# Changes to an antibody Fv against an Enterobacteriaceae prophage protein

The binder covered a largely helical surface near the N terminus of an Enterobacteriaceae prophage protein, where hydrophobic side chains lay among charged and polar ones.

Target sequence: MTVNKPMTGEQLDELMTIAVNMQRDSEKVSDRPAAMFAYAVQVAVLELRNLRTNVAAQVADTTSLKHAQA

Starting Fv: VH: EVQLVESGGGLVQPGGSLRLSCAASGFTFSSHFMHWVRQAPGKGLEWVSAISGSFGVIYYADSVKGRFTISRDNSKNTLYLQMNSLRAEDTAVYYCARFPILKKEPSPEDYVWGQGTLVTVSS VL: DIQMTQSPSSLSASVGDRVTITCQASQDISSYLNWYQQKPGKAPKLLIYDATSLATGVPSRFSGSGSGTDFTFTISSLQPEDIATYYCQQAKLLPVTFGQGTKVEIK

Co-folded model of the target and the binder:
Amino acid sequence: MTVNKPMTGEQLDELMTIAVNMQRDSEKVSDRPAAMFAYAVQVAVLELRNLRTNVAAQVADTTSLKHAQA
Amino acid sequence: EVQLVESGGGLVQPGGSLRLSCAASGFTFSSHFMHWVRQAPGKGLEWVSAISGSFGVIYYADSVKGRFTISRDNSKNTLYLQMNSLRAEDTAVYYCARFPILKKEPSPEDYVWGQGTLVTVSS
Amino acid sequence: DIQMTQSPSSLSASVGDRVTITCQASQDISSYLNWYQQKPGKAPKLLIYDATSLATGVPSRFSGSGSGTDFTFTISSLQPEDIATYYCQQAKLLPVTFGQGTKVEIK
Repeated sequence: MTVNKPMTGEQLDELMTIAVNMQRDSEKVSDRPAAMFAYAVQVAVLELRNLRTNVAAQVADTTSLKHAQA
Repeated sequence: EVQLVESGGGLVQPGGSLRLSCAASGFTFSSHFMHWVRQAPGKGLEWVSAISGSFGVIYYADSVKGRFTISRDNSKNTLYLQMNSLRAEDTAVYYCARFPILKKEPSPEDYVWGQGTLVTVSS
Repeated sequence: DIQMTQSPSSLSASVGDRVTITCQASQDISSYLNWYQQKPGKAPKLLIYDATSLATGVPSRFSGSGSGTDFTFTISSLQPEDIATYYCQQAKLLPVTFGQGTKVEIK
């Protein structure tokens, strides 16, 4: 069984930077498959960031409600 | 505290080689882009190269492609610049730097520069 | 590549004067623009990041504004210790690029 660690925010920032530059470079040489892959990575990173933000906000709200009710 | 300390600068003849090192401390080195930036005497800042922390992705300025090689050893928290086929125009102070690219919410702690190491290429 | 055109190349002003330096990007860089101060023999020092945000410990007479392609750096009241060369830096795309620098002197 493989234990997976979530990517850190710093790693996601790096991945976004790499993907944006890969798309630009791939388009310069007309490599459509690489450009589309780089774009798909950007979309995935943005979706992951949004999901993590929503989960963090929900955890904070739940914690605040528990302290207020105690 | 976060520190970057360059070493390995010196005097070298044209066509020669030199290897620069940058010792990093106080942060998770493996998670950050690292940069080399140089400044020729009396001139402005020129970005030279960058390497990703986790993904092995490397970028070079056109002026150094094919001659310089950036690398890192994450187990030693050290960034390297191997400089081959040196020319007089490579004479500069070389800075090791950490700074973000395309970061949504950067902070002032993301920006770190070393003191620089002087490379002189002269006959 | 993104070119950064910084203006003026040098300026001379009196203590207390408002000083303005501009930087123009060759394409849209949103807010991915930093300003550095550099004194002779020293590494660049971050003053402004993300176009408008003041770095820790930097005096409030320093400010940055703009987004997109046109950026402005202002010293509201020039002090003797502000003698330095100032650089803008775009941090949106690789290769990273700097303006050519603005040397600021006191009359």

Every structure and effect on binding was computed by structure prediction; none was measured. Binder residues carry H: (heavy) or L: (light), target residues have no prefix, and numbering is sequential along each chain.

Initially, the first two heavy-chain loops gathered around E14 and I18, the third lay along D13, M16, T17 and V20, and the light chain reached N21 and R24. Each mutant was compared with the template, the best design up to that point.

## G to D at position H:53, Y to H at position H:59

H:G53 formed a backbone hydrogen bond with E14, and H:Y59 rested against N21. The calculation strongly disfavored this mutant. No reliable pose emerged, but aspartate beside E14 would plausibly be repelled.

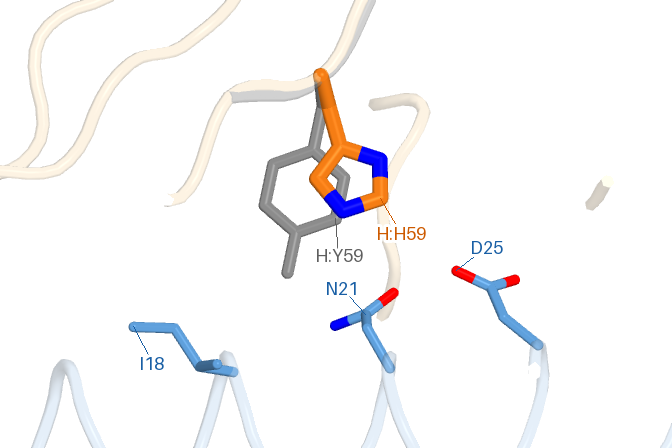
Y to H at position H:59, overlaid on the template pose near I18, N21 and D25 (old side chain gray, new orange, target blue). The close-ups each come from a single predicted structure, whose polar contacts are dashed; some don't hold up in repeat predictions, and the text doesn't count them.

## L to R at position L:93, L to Y at position L:94

L:L93 grazed V20, N21 and R24, while L:L94 touched N21 and made backbone hydrogen bonds with N21 and R24. The predicted effect was neutral, and the template was retained. L:R93 lay against the like-charged R24; L:Y94 added contact with T17 but lost the R24 bond. Gains and losses may have cancelled.

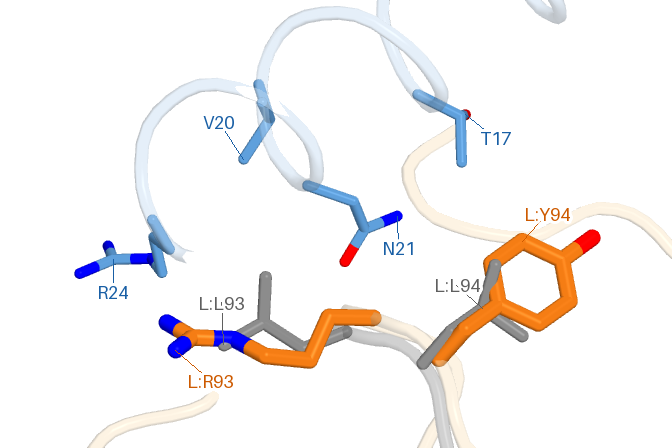
L to R at position L:93 and L to Y at position L:94, with T17, V20, N21 and R24.

## H to D at position H:32, S to G at position H:54, L to V at position H:102

H:H32 skirted E10 and E14, H:S54 made a backbone bond with E14, and H:L102 covered M16 and V20. The modelled interface deteriorated. Placement was uncertain; added negative charge or valine's shorter reach could have contributed.

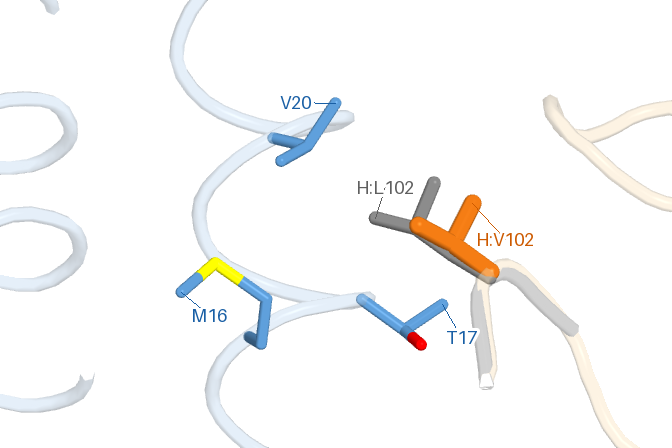
L to V at position H:102, overlaid on the template pose near M16, T17 and V20.

## S to G at position H:52, Y to T at position H:59, L to V at position L:93

H:S52 lightly touched E14 and I18, H:Y59 met N21, and L:L93 brushed V20, N21 and R24. This mutant underperformed in silico. All three side chains shrank, but without dependable contacts the cause remained open.

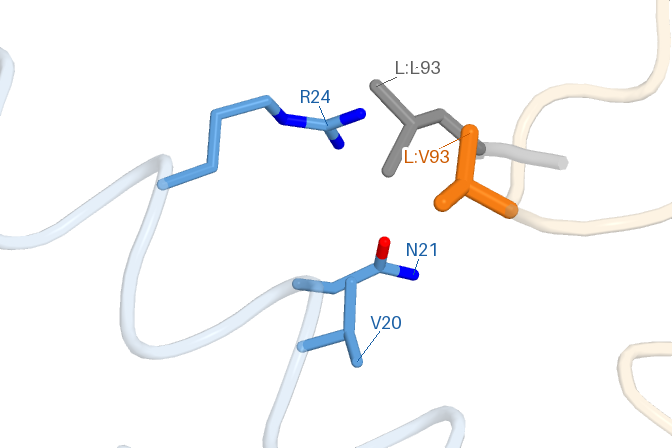
L to V at position L:93, with V20, N21 and R24.

## Y to I at position H:59, K to P at position H:103

The tyrosine had contacted N21, and the lysine D13. Replacing them was predicted to be harmful. The complex was poorly defined, though proline may have constrained the third heavy-chain loop.

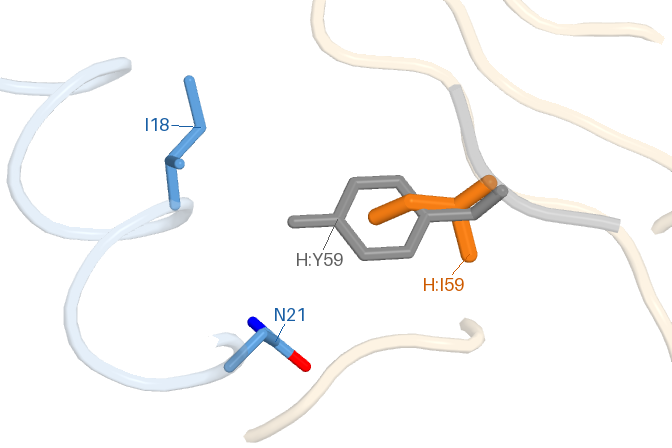
Y to I at position H:59, overlaid on the template pose near I18 and N21.

## S to N at position H:52, F to Q at position H:55

H:S52 bordered E14 and I18, and H:F55 lay across M7, E14 and I18. The predicted effect was strongly negative. No trustworthy pose remained; polar glutamine probably suited the methionine and isoleucine less well than an aromatic ring.

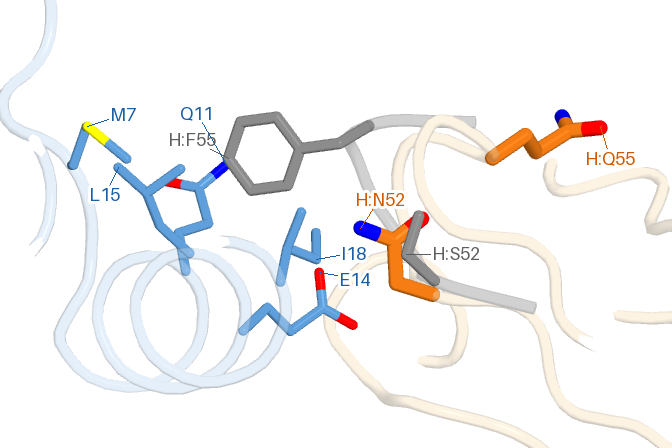
S to N at position H:52 and F to Q at position H:55, overlaid on the template pose near M7, E14 and I18.

## F to K at position H:33, L to E at position L:93

H:F33 contacted E14, T17 and I18, with a backbone bond to E14; L:L93 grazed V20, N21 and R24. The pair was disfavored by the calculation, and its placement was unreliable. Possible charge pairing with E14 and R24 apparently did not compensate for lost hydrophobic surface.

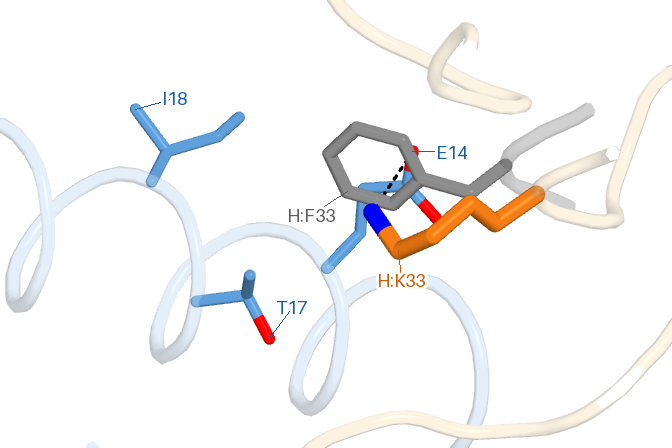
F to K at position H:33, with E14, T17 and I18.

## F to G at position H:33, S to D at position H:52, L to R at position L:94

H:F33 and H:S52 adjoined E14 and I18, while L:L94 engaged N21 and R24. The modelled interface worsened. Contacts could not be assigned, leaving ring loss and like charges near E14 and R24 as possible causes.

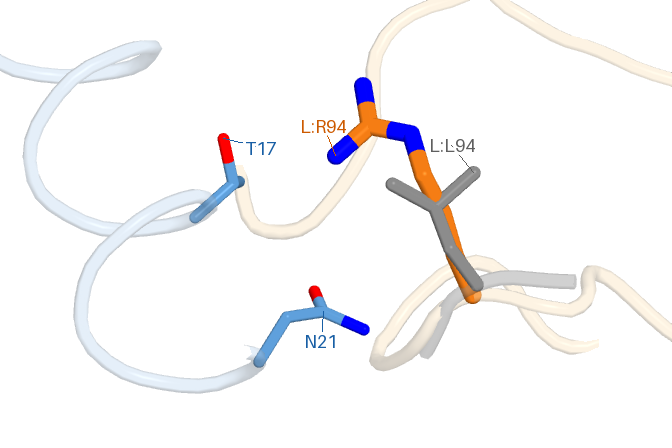
L to R at position L:94, with T17 and N21.

## H to F at position H:32, G to D at position H:53, L to D at position L:94

H:H32 brushed E10 and E14; backbone bonds joined H:G53 to E14 and L:L94 to N21 and R24. This mutant underperformed markedly in silico, with no convincing pose. Aspartate at H:53 was again a suspect, although it was not tested alone.

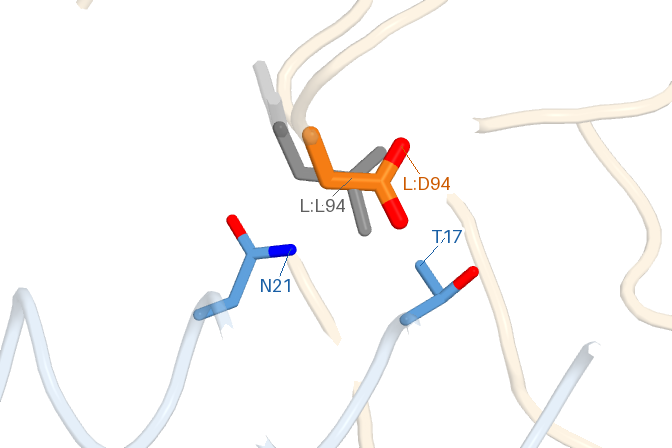
L to D at position L:94, overlaid on the template pose near T17 and N21.

## L to M at position L:93, L to I at position L:94

Both leucines faced N21 and R24, L:L93 only loosely. The predicted effect was negative. Hydrophobic character was preserved, and the uncertain structure offered no explanation.

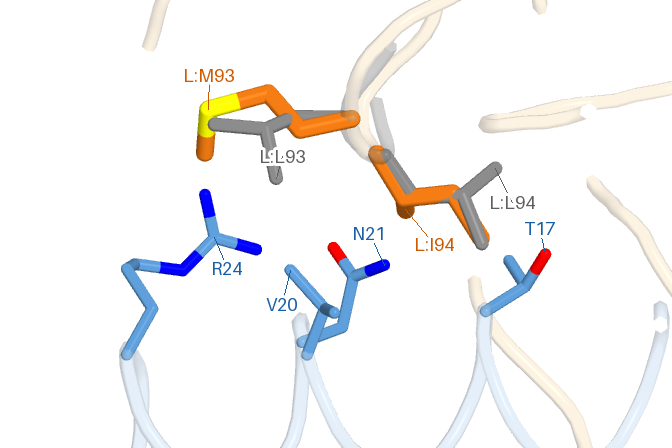
L to M at position L:93 and L to I at position L:94, overlaid on the template pose near T17, V20, N21 and R24.

## F to Y at position H:33, L to A at position L:94

The phenylalanine had pressed against E14, T17 and I18, and the leucine against N21. The calculation disfavored these changes. Although the pose was unresolved, an ill-fitting hydroxyl or reduced packing at N21 could have been responsible.

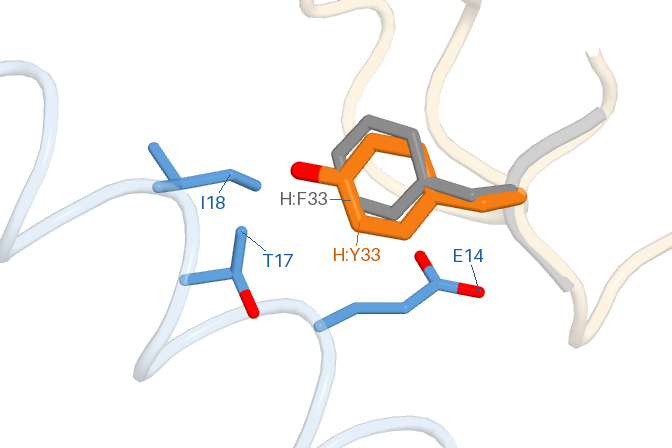
F to Y at position H:33, with E14, T17 and I18.

## S to G at position H:54, F to L at position H:55

H:S54 had a backbone bond with E14, and H:F55 spanned M7, E14 and I18. Together the changes were predicted to be harmful. No secure placement was found; a more flexible loop with a smaller hydrophobic group may have fitted less well.

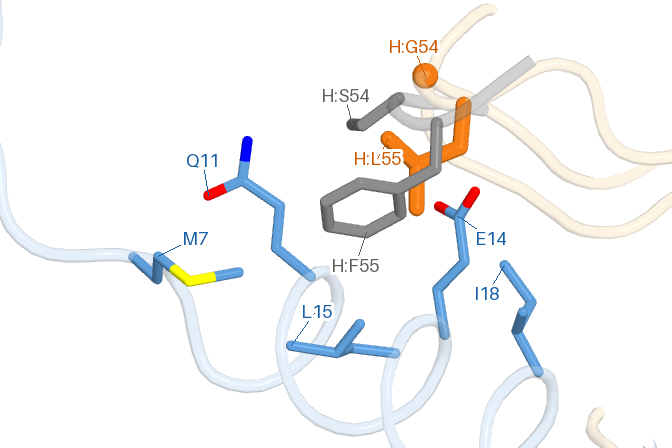
S to G at position H:54 and F to L at position H:55, with M7, Q11, E14, L15 and I18.

## S to D at position H:52, L to F at position L:94

H:S52 skimmed E14 and I18, and L:L94 bonded with N21 and R24. The mutant performed about equally in silico, so the template stayed. The pose differed, however: H:D52 met V43, and L:F94 made a backbone bond with N50. The result therefore said little about the original site.

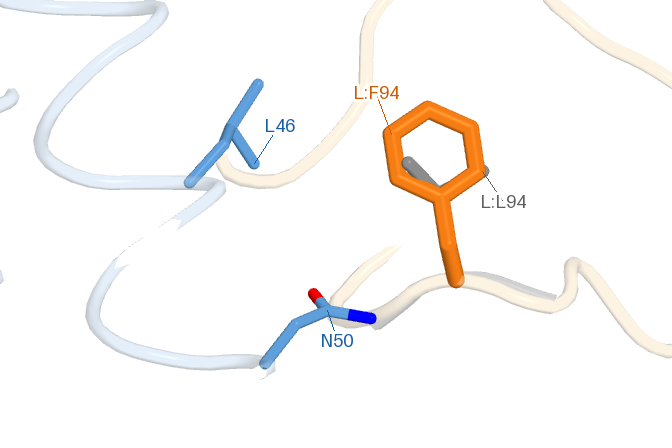
L to F at position L:94, with the template overlaid on the new pose near L46 and N50.

## S to T at position H:54, L to I at position H:102

H:S54 reached E14 through a backbone bond, and H:L102 lay on M16 and V20. The modelled interface improved greatly, and this mutant became the template.

H:T54 kept the backbone bond, added another hydrogen bond to E14 and touched Q11. H:I102 retained M16 and V20 while gaining packing and a backbone bond at T17. H:S52 and H:F55 also acquired hydrogen bonds to E14, whereas H:F33 lost its E14 bond and I18 contact, and H:Y59 left N21. The two β-branched side chains may have steadied their loops, but their contributions could not be separated.

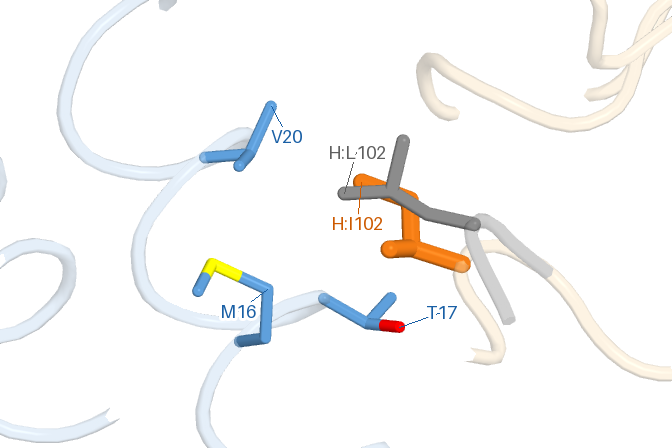
L to I at position H:102, with M16, T17 and V20.

## G to N at position H:56, I to D at position H:102, K to Y at position H:103

H:G56 grazed E14, H:I102 covered M16, T17 and V20, and H:K103 met D13. The predicted effect was strongly negative. H:D102 kept only V20, H:N56 made no stable contact, and H:Y103 still touched D13. H:S52 and H:F55 lost their bonds to E14. A carboxylate on the hydrophobic patch and the disrupted E14 network were both plausible costs.

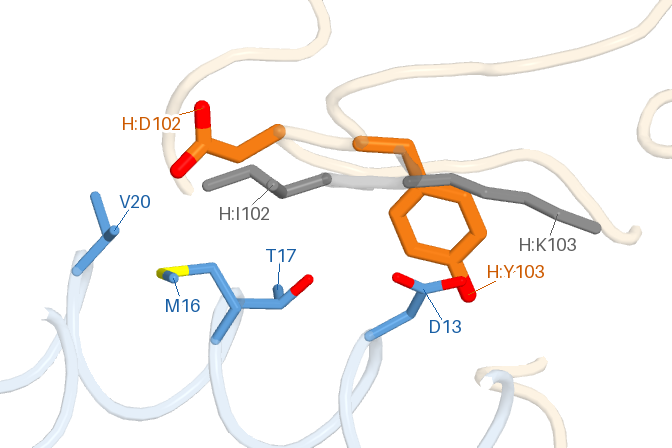
I to D at position H:102 and K to Y at position H:103, with D13, M16, T17 and V20.

## I to M at position H:102, L to A at position L:94

The isoleucine had engaged M16, T17 and V20, and the leucine N21 and R24. This mutant was disfavored by the calculation. H:M102 lost T17, while L:A94 kept its backbone bonds but no longer packed against N21. H:K104 also lost contacts with D13 and R49. These losses apparently outweighed contacts that other residues gained at T17 and N21.

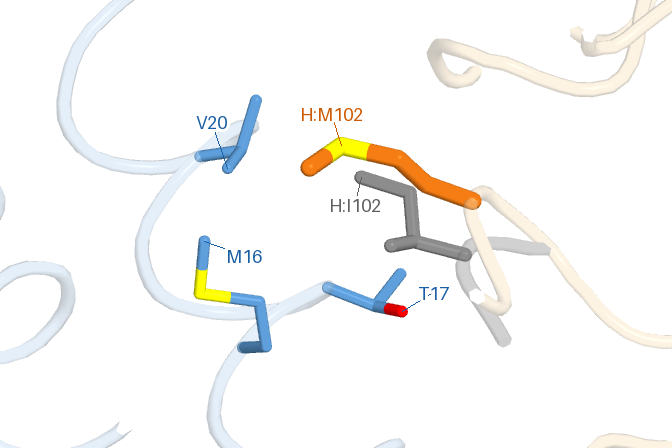
I to M at position H:102, with M16, T17 and V20.

## F to V at position H:29, K to Q at position H:104, L to F at position L:94

H:F29 had no consistent target contact. H:K104 made a backbone bond with D13 and lay against the like-charged R49, and L:L94 engaged N21 and R24. The changes were predicted to be helpful and were carried forward.

H:Q104 kept the lysine's contacts and hydrogen-bonded to R49, L:F94 preserved the leucine's interactions, and H:V29 stayed off the interface. One H:T54 hydrogen bond moved from E14 to Q11. Relief of repulsion at R49 was a likely contributor, though not isolated.

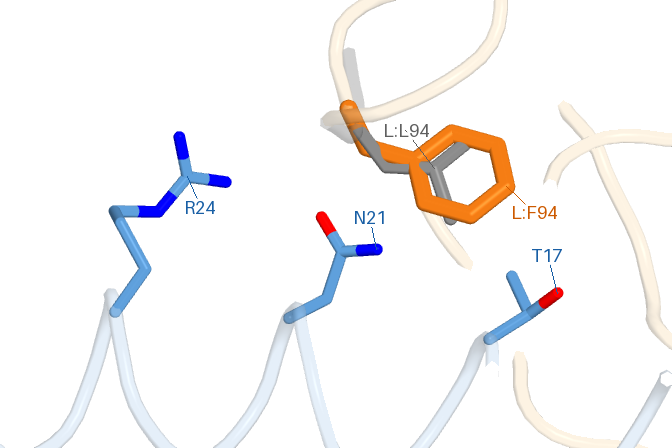
L to F at position L:94, with T17, N21 and R24.

## The resulting design and the target's preferences

The best design carried H:V29, H:T54, H:I102, H:Q104 and L:F94. It far outperformed the starting Fv in silico, with a confidently predicted interface.

Final Fv: VH: EVQLVESGGGLVQPGGSLRLSCAASGFTVSSHFMHWVRQAPGKGLEWVSAISGTFGVIYYADSVKGRFTISRDNSKNTLYLQMNSLRAEDTAVYYCARFPIIKQEPSPEDYVWGQGTLVTVSS VL: DIQMTQSPSSLSASVGDRVTITCQASQDISSYLNWYQQKPGKAPKLLIYDATSLATGVPSRFSGSGSGTDFTFTISSLQPEDIATYYCQQAKLFPVTFGQGTKVEIK

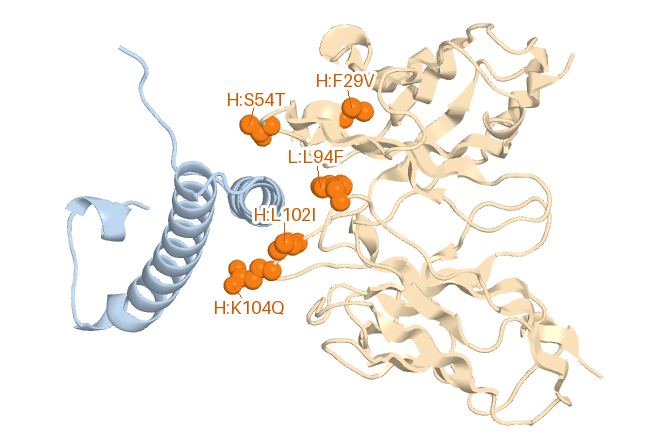
The whole final complex, with the target pale blue, the binder pale orange and changed side chains as orange spheres.

Because changes always came in groups, preferences at single positions remained inferences. Around E14, the predictions favored small, uncharged hydrogen-bonding residues (H:S52, H:G53, H:T54), flanked by hydrophobic ones: H:F33 against T17, H:F55 against M7 and I18, and H:V57 against I18. They favored isoleucine at H:102 over M16, T17 and V20, with H:K103 beside D13 and a neutral polar side chain at H:104 facing R49. At N21 and R24, backbone bonds from L:92 and L:94 were accompanied by packing from L:L93 and a bulky hydrophobic residue at L:94.

The predictions disfavored mutants that put aspartate at H:53 or H:102, replaced the phenylalanine at H:33 or H:55, or trimmed L:94 to alanine.